Substitutions in an antibody Fv modelled against a putative restriction endonuclease domain

The target is a putative restriction endonuclease domain-containing protein from Gemmataceae, possibly a single domain of it.

Target sequence: MSTTATPKLMTAEEFLALPEDGVERWLIRGELREKRDTDMTRRNKPHSITEARLATRLGAWLATQPEPRGEVVCGEAGFILRRDPNTTAGVDVAVITAAQADQATDTTMIEGPPILIAEVLSPHDTQEEVADRVNEYLACGTPVVWVVSTYFRTVTVHRSGAAPVALDARDTLTGDPELPGFSCPVADLFR

Starting Fv, with heavy chain (HC) and light chain (LC) each numbered sequentially: VH: EVQLVESGGGLVQPGGSLRLSCVASGLTGEPQPMSWVRQAPGKGLEWVSAIGRRGISTYYSDSVKGRFTISRDSSMNTLYLQMDSLRVEDTAVYFCARASPLSRRRRRLRGLVFEYWGQGTLVTVSS VL: QSVVTQPPSVSAAPGQKVTISCSGGSFNIGVSDVSWYQQLPGTAPKLLIYDNSERPSGIPDRFSGSKSGTSATLDITGLQTGDEADYYCGTWDYRLKAYVFGGGTKLTVL

This is the structural model for those sequences.
């Protein structure tokens, strides 16, 4: 085998038809990425608690917003972030618009980038994998991404064209301008 | 039985306006996305616009974008199409169509499926 | 013109089989399920096939659909004179964010 083959770009339909066989898969600009992760503890107790606390805080904030209001989604919510080429993601927590929640197409995937993606790190996430995901989320049009470390008890705020801002237990996580009026002491996510 | 009845068609001059209505009856279950589809005399079907089940998300063909506005009433049983800046090429029979979740299969990129159709209302745009 | 194309007409004798093609691209048929609609003369369209190959209740199994890549087909076997109609494929185009119909195929039963 002496030739190097160009990877075949995968459509969203082809991706959705892949078997559920314990291999984690996603698309980055049409290219299939796989990780054979047999660690069944990836969603451990601190991860689950922190994700739930964050989703609750965002939900409470969203309930104060004028109608029509968006939704908070969680639990590996599926997105088609961009087409041509296709990028898909299952995300821990996101905030979507009312229009995204009301999409007319009959699909289980949410179309387009959310307003916010929050990723709660697991023990098996490498720095390179997380950076790649964050960069792709921003490139697809999500204006802000939060990376939540249960180990360091921090939240790092990422925006395109800006240096990441790391927040710890002494800090307050704010959503301005993308989530107007959202505010959460970082310590409250980890207590 | 589900029935869709369109009304509001008629004769209008170019640059004029009309508002189409579609009243749905016999509905069971949750509201579904709805669409307007038109057919010029002797021509094929052309999709015009769609609206989500809650009336928030709207979609338009490029041929009508900026001129037509789709909406539905608070009961979700009546669909509207406000047509402004009408042109001769907008002359058509306008059908109301309702999406249906006929299948719960793994096909997660289904798009839209128009299960129910009205009989249409004629819009004629001429001088 | 539609981004999805169909032959303008097909014909065959009663009892025969016809195949109607529907050709599109990677942003419509390549990613979205295809529906087929029958329009009898002077009537509203009627859903004939959905999800590429599924039939609604009341549609006989001599109507069948399939999809491969960026193309779809409608097969009609045991052709009857009552099958004379215009046939349209339809699908969602994710680049245009719009529903698209093919140009339609007039079926004549000779």
């Amino acid at each position: 085998m002496s030739t190097t083959a160009t990877p075949k770009l995968m459509t969203a339909e082809e991706f959705l038809a892949l078997p559920e066989d314990g291999v984690e898969r996603w698309l980055i600009r049409g290219e299939l990425r796989e990780k054979r992760d047999t660690d069944m503890t990836r969603r451990n107790k601190p991860h689950s608690i922190t994700e739930a606390r964050l989703a609750t805080r965002l939900g409470a904030w969203l309930a104060t917003q004028p109608e029509p209001r968006g939704e908070v989604v969680c639990g590996e919510a599926g997105f088609i972030l961009r087409r041509d080429p296709n990028t898909t993601a299952g995300v821990d927590v996101a905030v979507i618009t009312a229009a995204q929640a009301d999409q007319a197409t009959d699909t289980t995937m949410i179309e387009g980038p959310p307003i916010l993606i929050a990723e709660v790190l697991s023990p098996h996430d490498t720095q390179e994998e997380v950076a790649d995901r964050v960069n792709e989320y921003l490139a697809c049009g999500t204006p802000v991404v939060w990376v939540v470390s249960t180990y360091f008890r921090t939240v790092t705020v990422h925006r395109s064209g800006a240096a990441p801002v790391a927040l710890d237990a002494r800090d307050t996580l704010t959503g301005d301008p993308e989530l107007p009026g959202f505010s959460c002491p970082v310590a409250d996510l980890f207590r | 039985e589900v029935q869709l009845v369109e009304s509001g068609g008629g004769l209008v001059q170019p640059g004029g306006s009309l508002r189409l209505s579609c009243v749905a009856s016999g509905l069971t279950g949750e509201p579904q996305p709805m669409s307007w589809v038109r057919q010029a005399p002797g021509k094929g079907l052309e999709w015009v616009s769609a609206i989500g089940r809650r009336g928030i998300s709207t979609y338009y063909s490029d041929s009508v974008k900026g001129r037509f506005t789709i909406s539905r009433d608070s009961s979700m049983n009546t669909l509207y199409l406000q047509m402004d800046s009408l042109r001769v090429e907008d002359t058509a029979v306008y059908f109301c169509a309702r999406a249906s979740p006929l299948s719960r299969r793994r096909r997660r990129l289904r798009g839209l499926v128009f299960e129910y159709w009205g009989q249409g209302t004629l819009v004629t745009v001429s001088s | 013109q539609s981004v999805v194309t169909q032959p303008p007409s097909v014909s065959a004798a009663p009892g025969q089989k016809v195949t109607i093609s529907c050709s599109g691209g990677s942003f419509n048929i390549g990613v979205s399920d295809v529906s087929w609609y029958q329009q009898l003369p002077g009537t509203a369209p009627k859903l004939l096939i959905y999800d590429n190959s599924e039939r609604p209740s009341g549609i006989p199994d001599r109507f069948s659909g399939s999809k491969s890549g960026t193309s779809a087909t409608l097969d009609i076997t045991g052709l009857q004179t009552g099958d004379e109609a215009d046939y349209y494929c339809g699908t969602w185009d994710y680049r245009l964010k719009a529903y698209v119909f093919g140009g339609g195929t007039k079926l004549t039963v000779l």

All structures and changes in binding described here are computational predictions, and none has been confirmed by measurement.

1. Substituting HC serine 57 to histidine and HC glycine 111 to threonine is predicted to disfavor binding strongly. In the starting design, HC Ser57 in CDR-H2 lies against the target's helical residues Ala99 and Asp102, and its backbone hydrogen bonds to Asp102. HC Gly111 in CDR-H3 forms a backbone-to-backbone hydrogen bond with target Asp106. The candidate cannot be placed reliably on the target, so its contacts are unknown. Backbone bonds require a close approach, which an imidazole ring or a branched side chain could obstruct, but either substitution might be responsible. The starting design remains the running best.

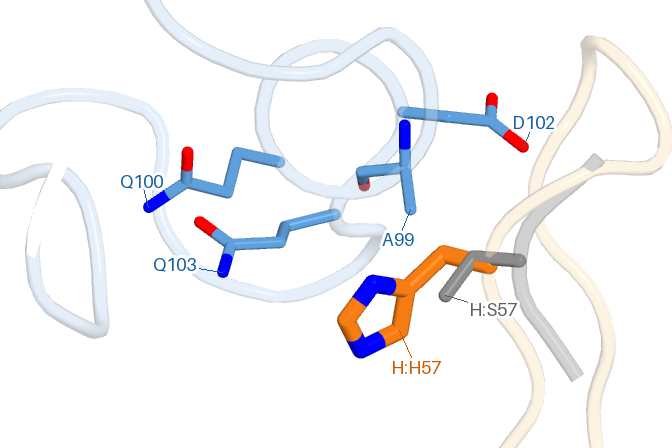
HC serine 57 to histidine beside target Ala99, Gln100, Asp102 and Gln103, with the old side chain in gray, the new one in orange and target residues in blue. The close-ups each come from a single predicted structure, whose polar contacts are dashed; the text counts only contacts that most of the models share.

2. The next candidate changes LC tryptophan 92 to serine, and the computed verdict is a greatly impaired binder. LC Trp92 in CDR-L3 rests against Thr105 in a target loop, whereas the serine variant has no dependable binding pose. Serine offers little of the indole's broad surface, so the likely cost is lost packing against the target, perhaps along with support for the neighboring binder loops. The tryptophan is retained.

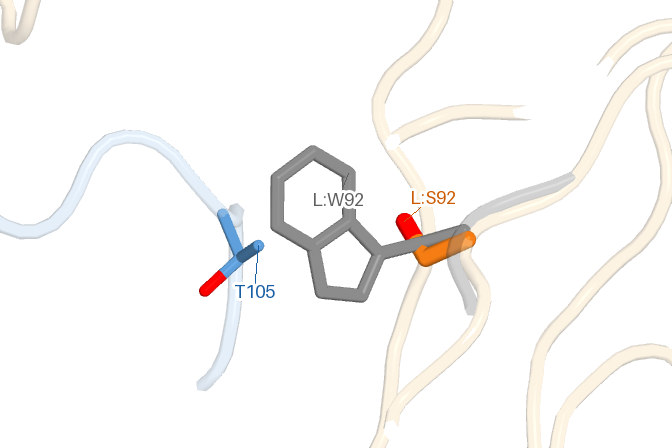
LC tryptophan 92 to serine near target Thr105, with the variant laid onto the earlier design's pose.

3. Changing HC glutamine 32 to arginine and HC arginine 105 to proline is expected to strengthen binding. Neither original residue touches the target consistently. The new HC Arg32 in CDR-H1 forms a salt bridge with target Asp106, a natural pairing for a long, positively charged side chain. HC Pro105 makes no steady contact, although proline may limit the flexibility of CDR-H3. The salt bridge is the visible difference, but the two substitutions are not tested apart and neither can be given the credit. Both enter the running best.

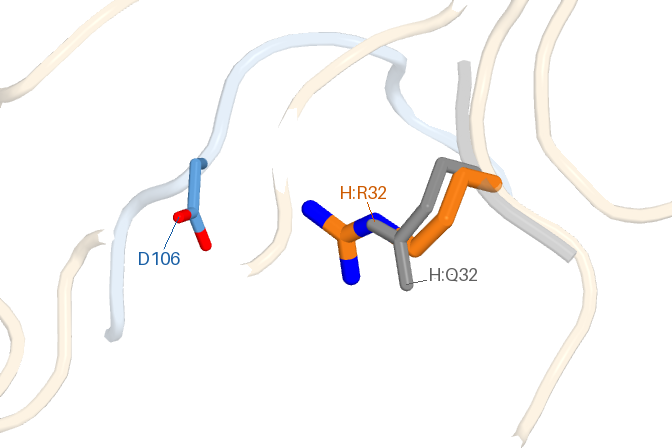
HC glutamine 32 to arginine with target Asp106.

4. Within CDR-H2, HC serine 57 to alanine favors binding in the prediction. Alanine packs against target Ala99 and Asp102 and keeps the backbone hydrogen bond to Asp102, just as serine does, so the contacts alone do not explain the gain. The hydroxyl appears dispensable, and a methyl group may suit a snug site beside the target helix better than a polar group that must shed water. HC Ala57 is carried forward.

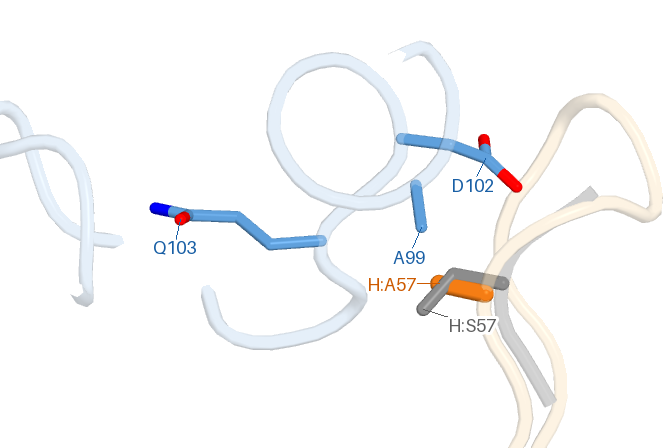
HC serine 57 to alanine beside target Ala99, Asp102 and Gln103.

5. A candidate combining HC arginine 54 to histidine with HC alanine 57 to histidine is modelled as a much poorer binder. In the running best, HC Arg54 forms a salt bridge with Glu71 on a target strand, and it also packs against target Asp102 and bonds to it through the backbone. No credible pose emerges for the variant. Histidine is shorter than arginine and mostly uncharged, making it a poor partner for that glutamate, while at HC position 57 it again puts a ring where a small residue fits. Either effect could account for the result, and neither substitution is kept.

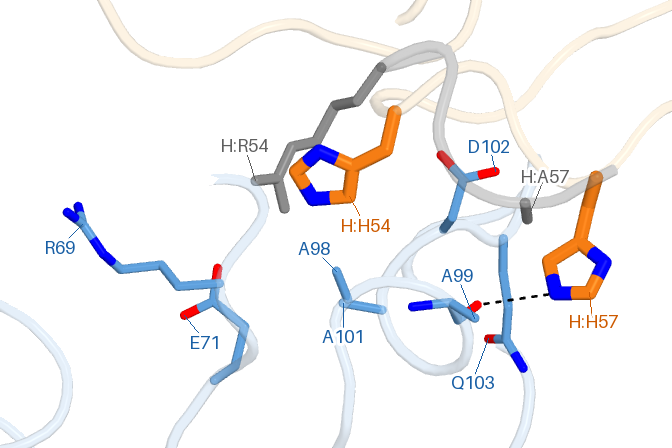
HC arginine 54 to histidine and HC alanine 57 to histidine, with target Arg69, Glu71, Ala98, Ala99, Ala101, Asp102 and Gln103.

6. The expectation for HC arginine 110 to asparagine is that binding stays about the same. HC Arg110 in CDR-H3 packs against target Asp106 and forms a salt bridge with it. Asparagine gives up the charge pairing but keeps the packing, and it hydrogen bonds to the backbone of Asp106 through both its own backbone and its side chain. A neutral amide thus seems able to stand in for the positive charge here. With no advantage to the exchange, the running best keeps arginine.

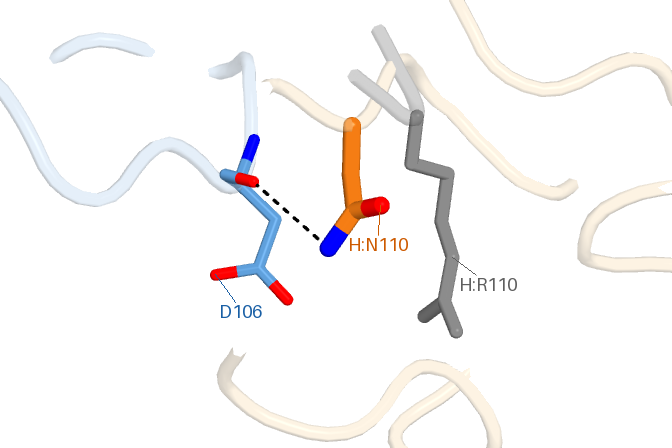
HC arginine 110 to asparagine at target Asp106.

7. Together, HC tyrosine 59 to isoleucine and HC leucine 112 to methionine are predicted to work heavily against binding. Both original residues pack against target Ala104, and HC Tyr59 also hydrogen bonds to its backbone. Isoleucine retains the packing but has no hydroxyl for that bond, and methionine only grazes target Ala104 and Thr105. The pose shifts, separating HC Ala57 from target Ala99, HC Arg110 from its packing on target Asp106, and LC Phe27 from target Asp84. In the shifted pose, HC Arg32 shows the salt bridge to target Asp106 that the running best no longer holds steadily, HC Arg54 bonds to the backbone of target Arg69, and the backbone of HC Arg107 bonds to target Glu20. These gains do not compensate, which suggests that the fit around Ala104 helps position the whole Fv. The pair is discarded without revealing which substitution costs more.

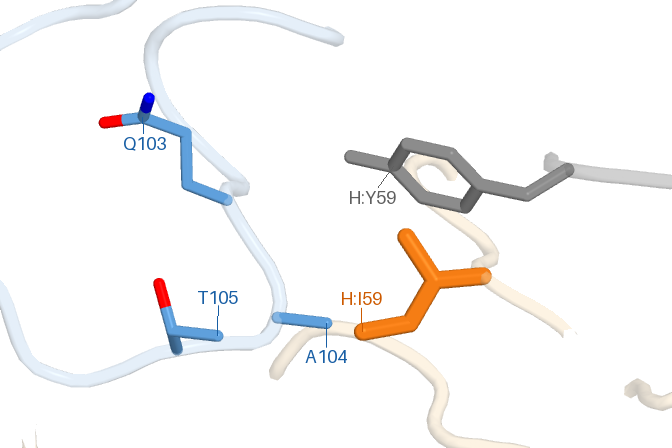
HC tyrosine 59 to isoleucine beside target Gln103, Ala104 and Thr105.

8. For HC alanine 57 to valine with LC tyrosine 94 to lysine, the computed verdict is a severely impaired binder. HC Ala57 sits against target Ala99 and Asp102, and LC Tyr94 in CDR-L3 lies against target Arg83 and Glu111. The variant yields no trustworthy pose. Valine branches close to the backbone and may crowd the helix, while lysine removes an aromatic surface and brings a positive charge near target Arg83. Every residue larger than serine tried at HC position 57 accompanies a large predicted loss, though always alongside another substitution, so a size limit remains an inference. The running best is unchanged.

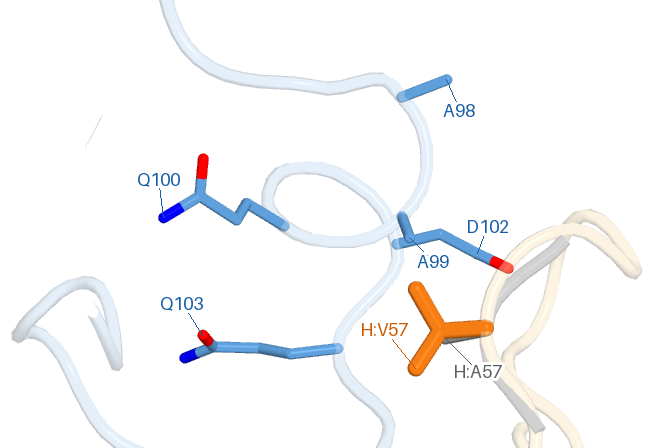
HC alanine 57 to valine near target Ala98, Ala99, Gln100, Asp102 and Gln103, with the variant laid onto the earlier design's pose.

9. On its own, HC glycine 55 to asparagine is expected to weaken binding greatly. HC Gly55 belongs to the stretch of CDR-H2, from HC Arg53 to HC Ala57, whose backbone hydrogen bonds to target Asp102. With asparagine, the model cannot settle on a pose. Glycine takes up little room and permits backbone angles that strain other residues, so adding a side chain probably distorts or crowds the turn that cradles the aspartate. Glycine stays in place.

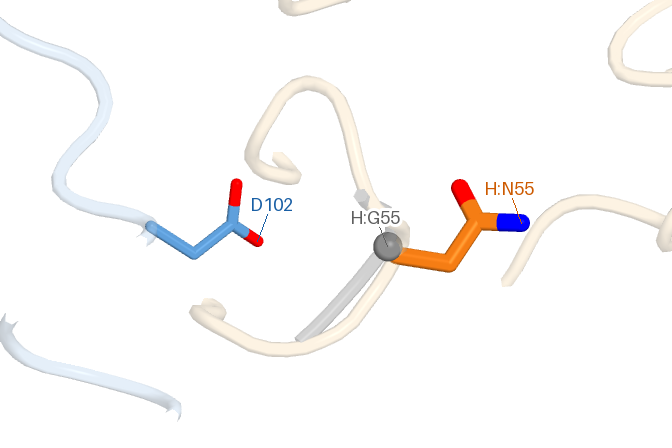
HC glycine 55 to asparagine at target Asp102.

10. Introducing HC glycine 55 to aspartate and LC arginine 95 to leucine strongly disfavors binding in the model. In the running best, the backbone of HC Gly55 bonds to target Asp102, and LC Arg95 in CDR-L3 forms a salt bridge with target Asp84. The candidate has no reliable pose. Aspartate resembles asparagine in size and adds a negative charge beside Asp102, and leucine cannot make a salt bridge. Given candidate 9, losing the glycine may be enough to explain the result, leaving the value of LC Arg95 unresolved. Neither substitution is adopted.

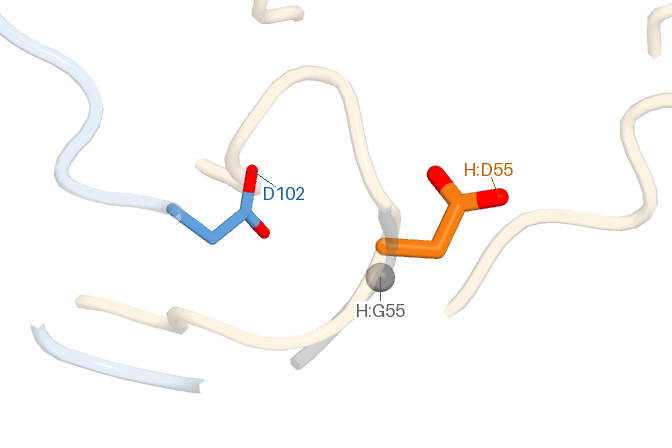
HC glycine 55 to aspartate at target Asp102.

11. The candidate with LC valine 31 to alanine and LC proline 56 to leucine is computed to be an improved binder. LC Val31 in CDR-L1 packs against the helical target residue Glu13, whereas alanine only brushes target Glu13 and Arg83. LC position 56 in CDR-L2 makes no steady contact as either residue. Trimming a hydrophobic group beside charged target residues could ease the fit, and replacing proline could relax the loop, but the contacts do not establish a cause or separate the two. Both substitutions join the running best.

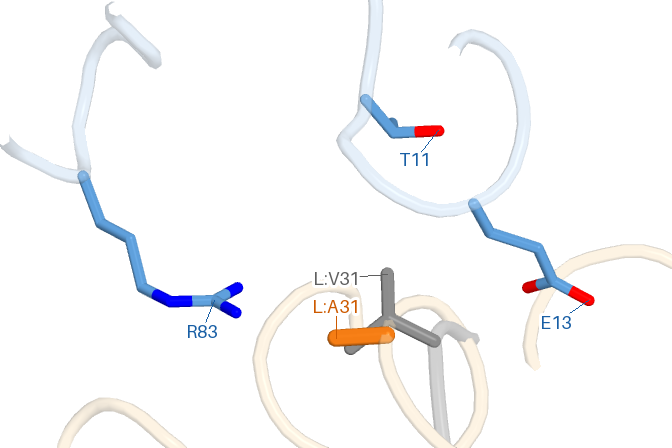
LC valine 31 to alanine near target Thr11, Glu13 and Arg83.

12. Changing HC arginine 54 to tyrosine and HC glycine 111 to asparagine is expected to weaken binding by a wide margin. Tyrosine preserves the packing and backbone bond to target Asp102 but loses the salt bridge with target Glu71. HC Asn111 loses the glycine's backbone bond to target Asp106 and makes no steady contact in its place. The result agrees with candidates 1 and 5 in suggesting a need for glycine at HC position 111 and a positive charge at HC position 54, although neither is tested alone. The running best retains both original residues.

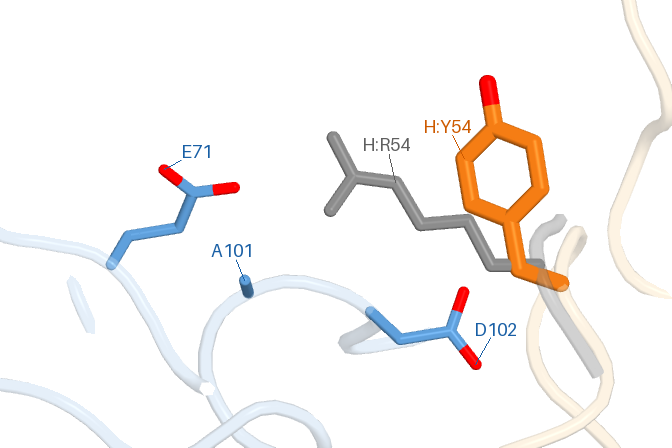
HC arginine 54 to tyrosine with target Glu71, Ala101 and Asp102.

13. Within CDR-H3, HC leucine 102 to tyrosine and HC arginine 110 to asparagine together have a roughly neutral predicted influence on binding. HC position 102 has no steady contact before or after. HC Arg110 now has a backbone-to-backbone bond with target Asp106 in addition to its salt bridge and packing, and asparagine keeps only the packing. HC Leu112 also loses contact with target Ala104. That these losses cost so little is not explained by any new contact, and it suggests some tolerance in this part of the loop. The pair is not carried forward.

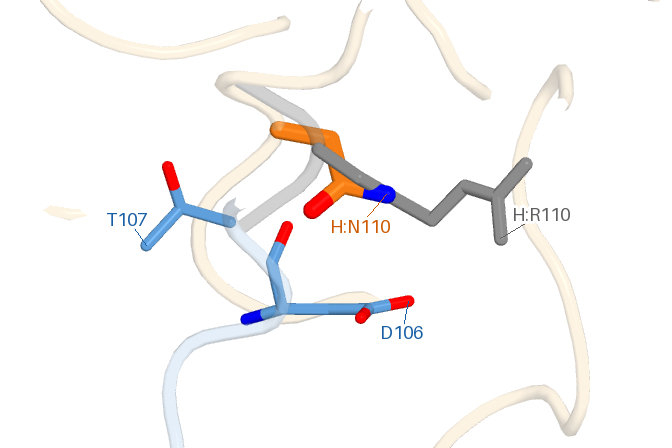
HC arginine 110 to asparagine beside target Asp106 and Thr107.

14. The variant with HC phenylalanine 114 to leucine is modelled as an essentially equivalent binder. This CDR-H3 position does not engage the target steadily with either hydrophobic side chain. The nearby HC Leu112 again loses its packing against target Ala104, with no evident penalty. That contact therefore seems dispensable, which hints that the tyrosine substitution or the shifted pose matters more in candidate 7. Phenylalanine remains in the running best.

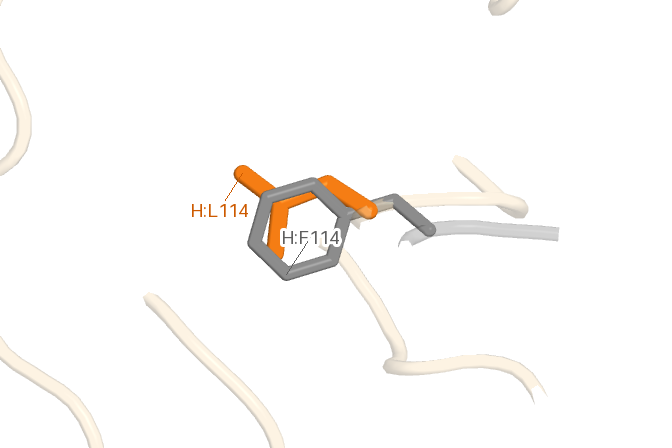
HC phenylalanine 114 to leucine, with no target residue close enough to be drawn.

15. HC arginine 53 to leucine combined with HC arginine 110 to lysine is expected to weaken binding. Leucine keeps the backbone hydrogen bond from HC position 53 to target Asp102. Lysine still packs against target Asp106 but, despite its charge, forms neither the salt bridge nor the backbone bond. Asparagine loses the same interactions in candidate 13 without a clear cost, so suspicion falls on HC position 53, where arginine may support the loop or complement an acidic surface. A penalty specific to lysine cannot be excluded, and both arginines are kept.

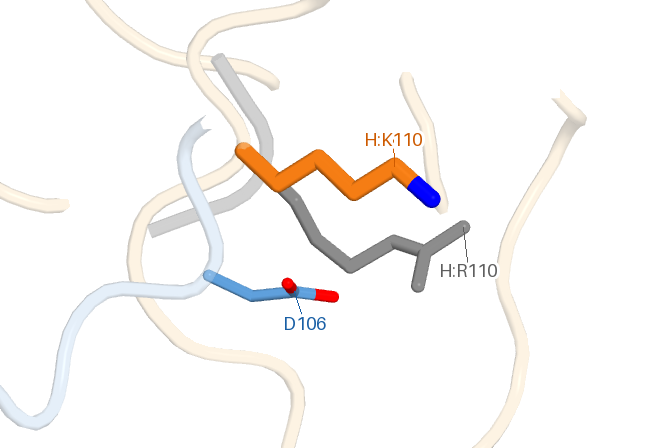
HC arginine 110 to lysine at target Asp106.

16. Made alone, HC leucine 102 to tyrosine is predicted to have little influence on binding. Leucine has no steady contact, whereas the longer tyrosine reaches target Asp106 and packs against it. HC Arg108 also comes to rest against target Leu16. The added contacts bring no clear benefit, perhaps because they are peripheral or because a ring laid against a carboxylate gains little. The running best keeps leucine.

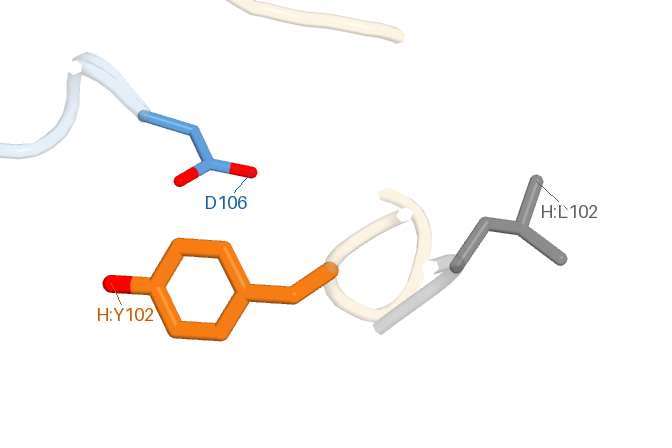
HC leucine 102 to tyrosine with target Asp106.

17. For HC arginine 110 to asparagine with LC serine 53 to asparagine, the computed verdict is a binder comparable to the running best. HC Asn110 packs against target Asp106 without the arginine's salt bridge or backbone bond, and LC position 53 in CDR-L2 has no steady contact in either form. Asparagine at HC position 110 is thus tolerated in each setting tried, with packing as the common feature. Neither substitution is taken up.

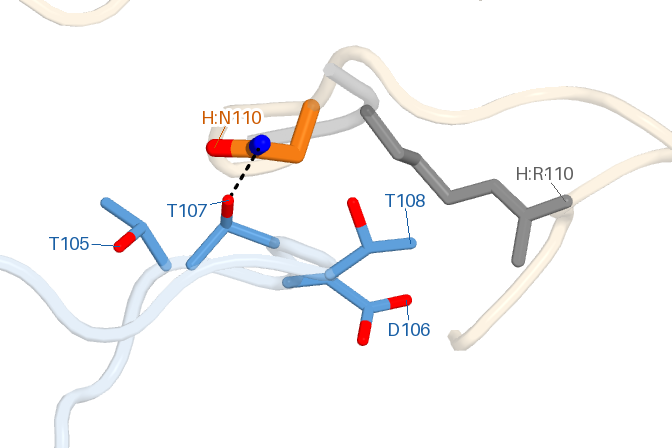
HC arginine 110 to asparagine among target Thr105, Asp106, Thr107 and Thr108.

The best design overall is candidate 11, which carries HC glutamine 32 to arginine, HC serine 57 to alanine, HC arginine 105 to proline, LC valine 31 to alanine and LC proline 56 to leucine. It is predicted to bind far better than the starting design, and its modelled interface is of moderate confidence.

Final sequence: VH: EVQLVESGGGLVQPGGSLRLSCVASGLTGEPRPMSWVRQAPGKGLEWVSAIGRRGIATYYSDSVKGRFTISRDSSMNTLYLQMDSLRVEDTAVYFCARASPLSRPRRRLRGLVFEYWGQGTLVTVSS VL: QSVVTQPPSVSAAPGQKVTISCSGGSFNIGASDVSWYQQLPGTAPKLLIYDNSERLSGIPDRFSGSKSGTSATLDITGLQTGDEADYYCGTWDYRLKAYVFGGGTKLTVL

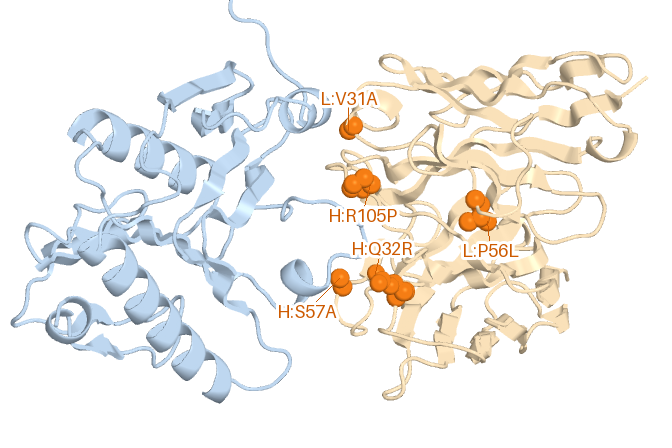
The whole final complex, with the target in pale blue, the binder in pale orange and the side chains that differ from the start as orange spheres.

The predictions favor a binder that wraps the backbone of HC residues 53 to 57 around target Asp102. This calls for glycine at HC position 55 and a small residue, preferably alanine, at HC position 57, with HC Ile56 packing against target Pro68, Ala98 and Ala99. Along the following target loop, the models favor a large aromatic at LC position 92 against Thr105. With less certainty, they also favor HC Tyr59 bonding to the backbone of target Ala104 and HC Gly111 bonding to that of target Asp106.

Positive side chains meet the target's acidic residues around this core: HC Arg54 pairs with Glu71, HC Arg107 with Glu20, LC Lys67 with Glu13 and LC Arg95 with Asp84. None of these pairings is tested in isolation, and the tolerance for asparagine at HC position 110 indicates that not every salt bridge is needed. LC Asp33 remains close to the like-charged target Glu13, a possible liability that is also untested. The predictions argue most clearly against adding a side chain at HC position 55 or shrinking LC Trp92. On the evidence of paired substitutions, they also discourage bulk at HC positions 57 and 111 and the replacement of HC Arg53, HC Arg54 or HC Tyr59.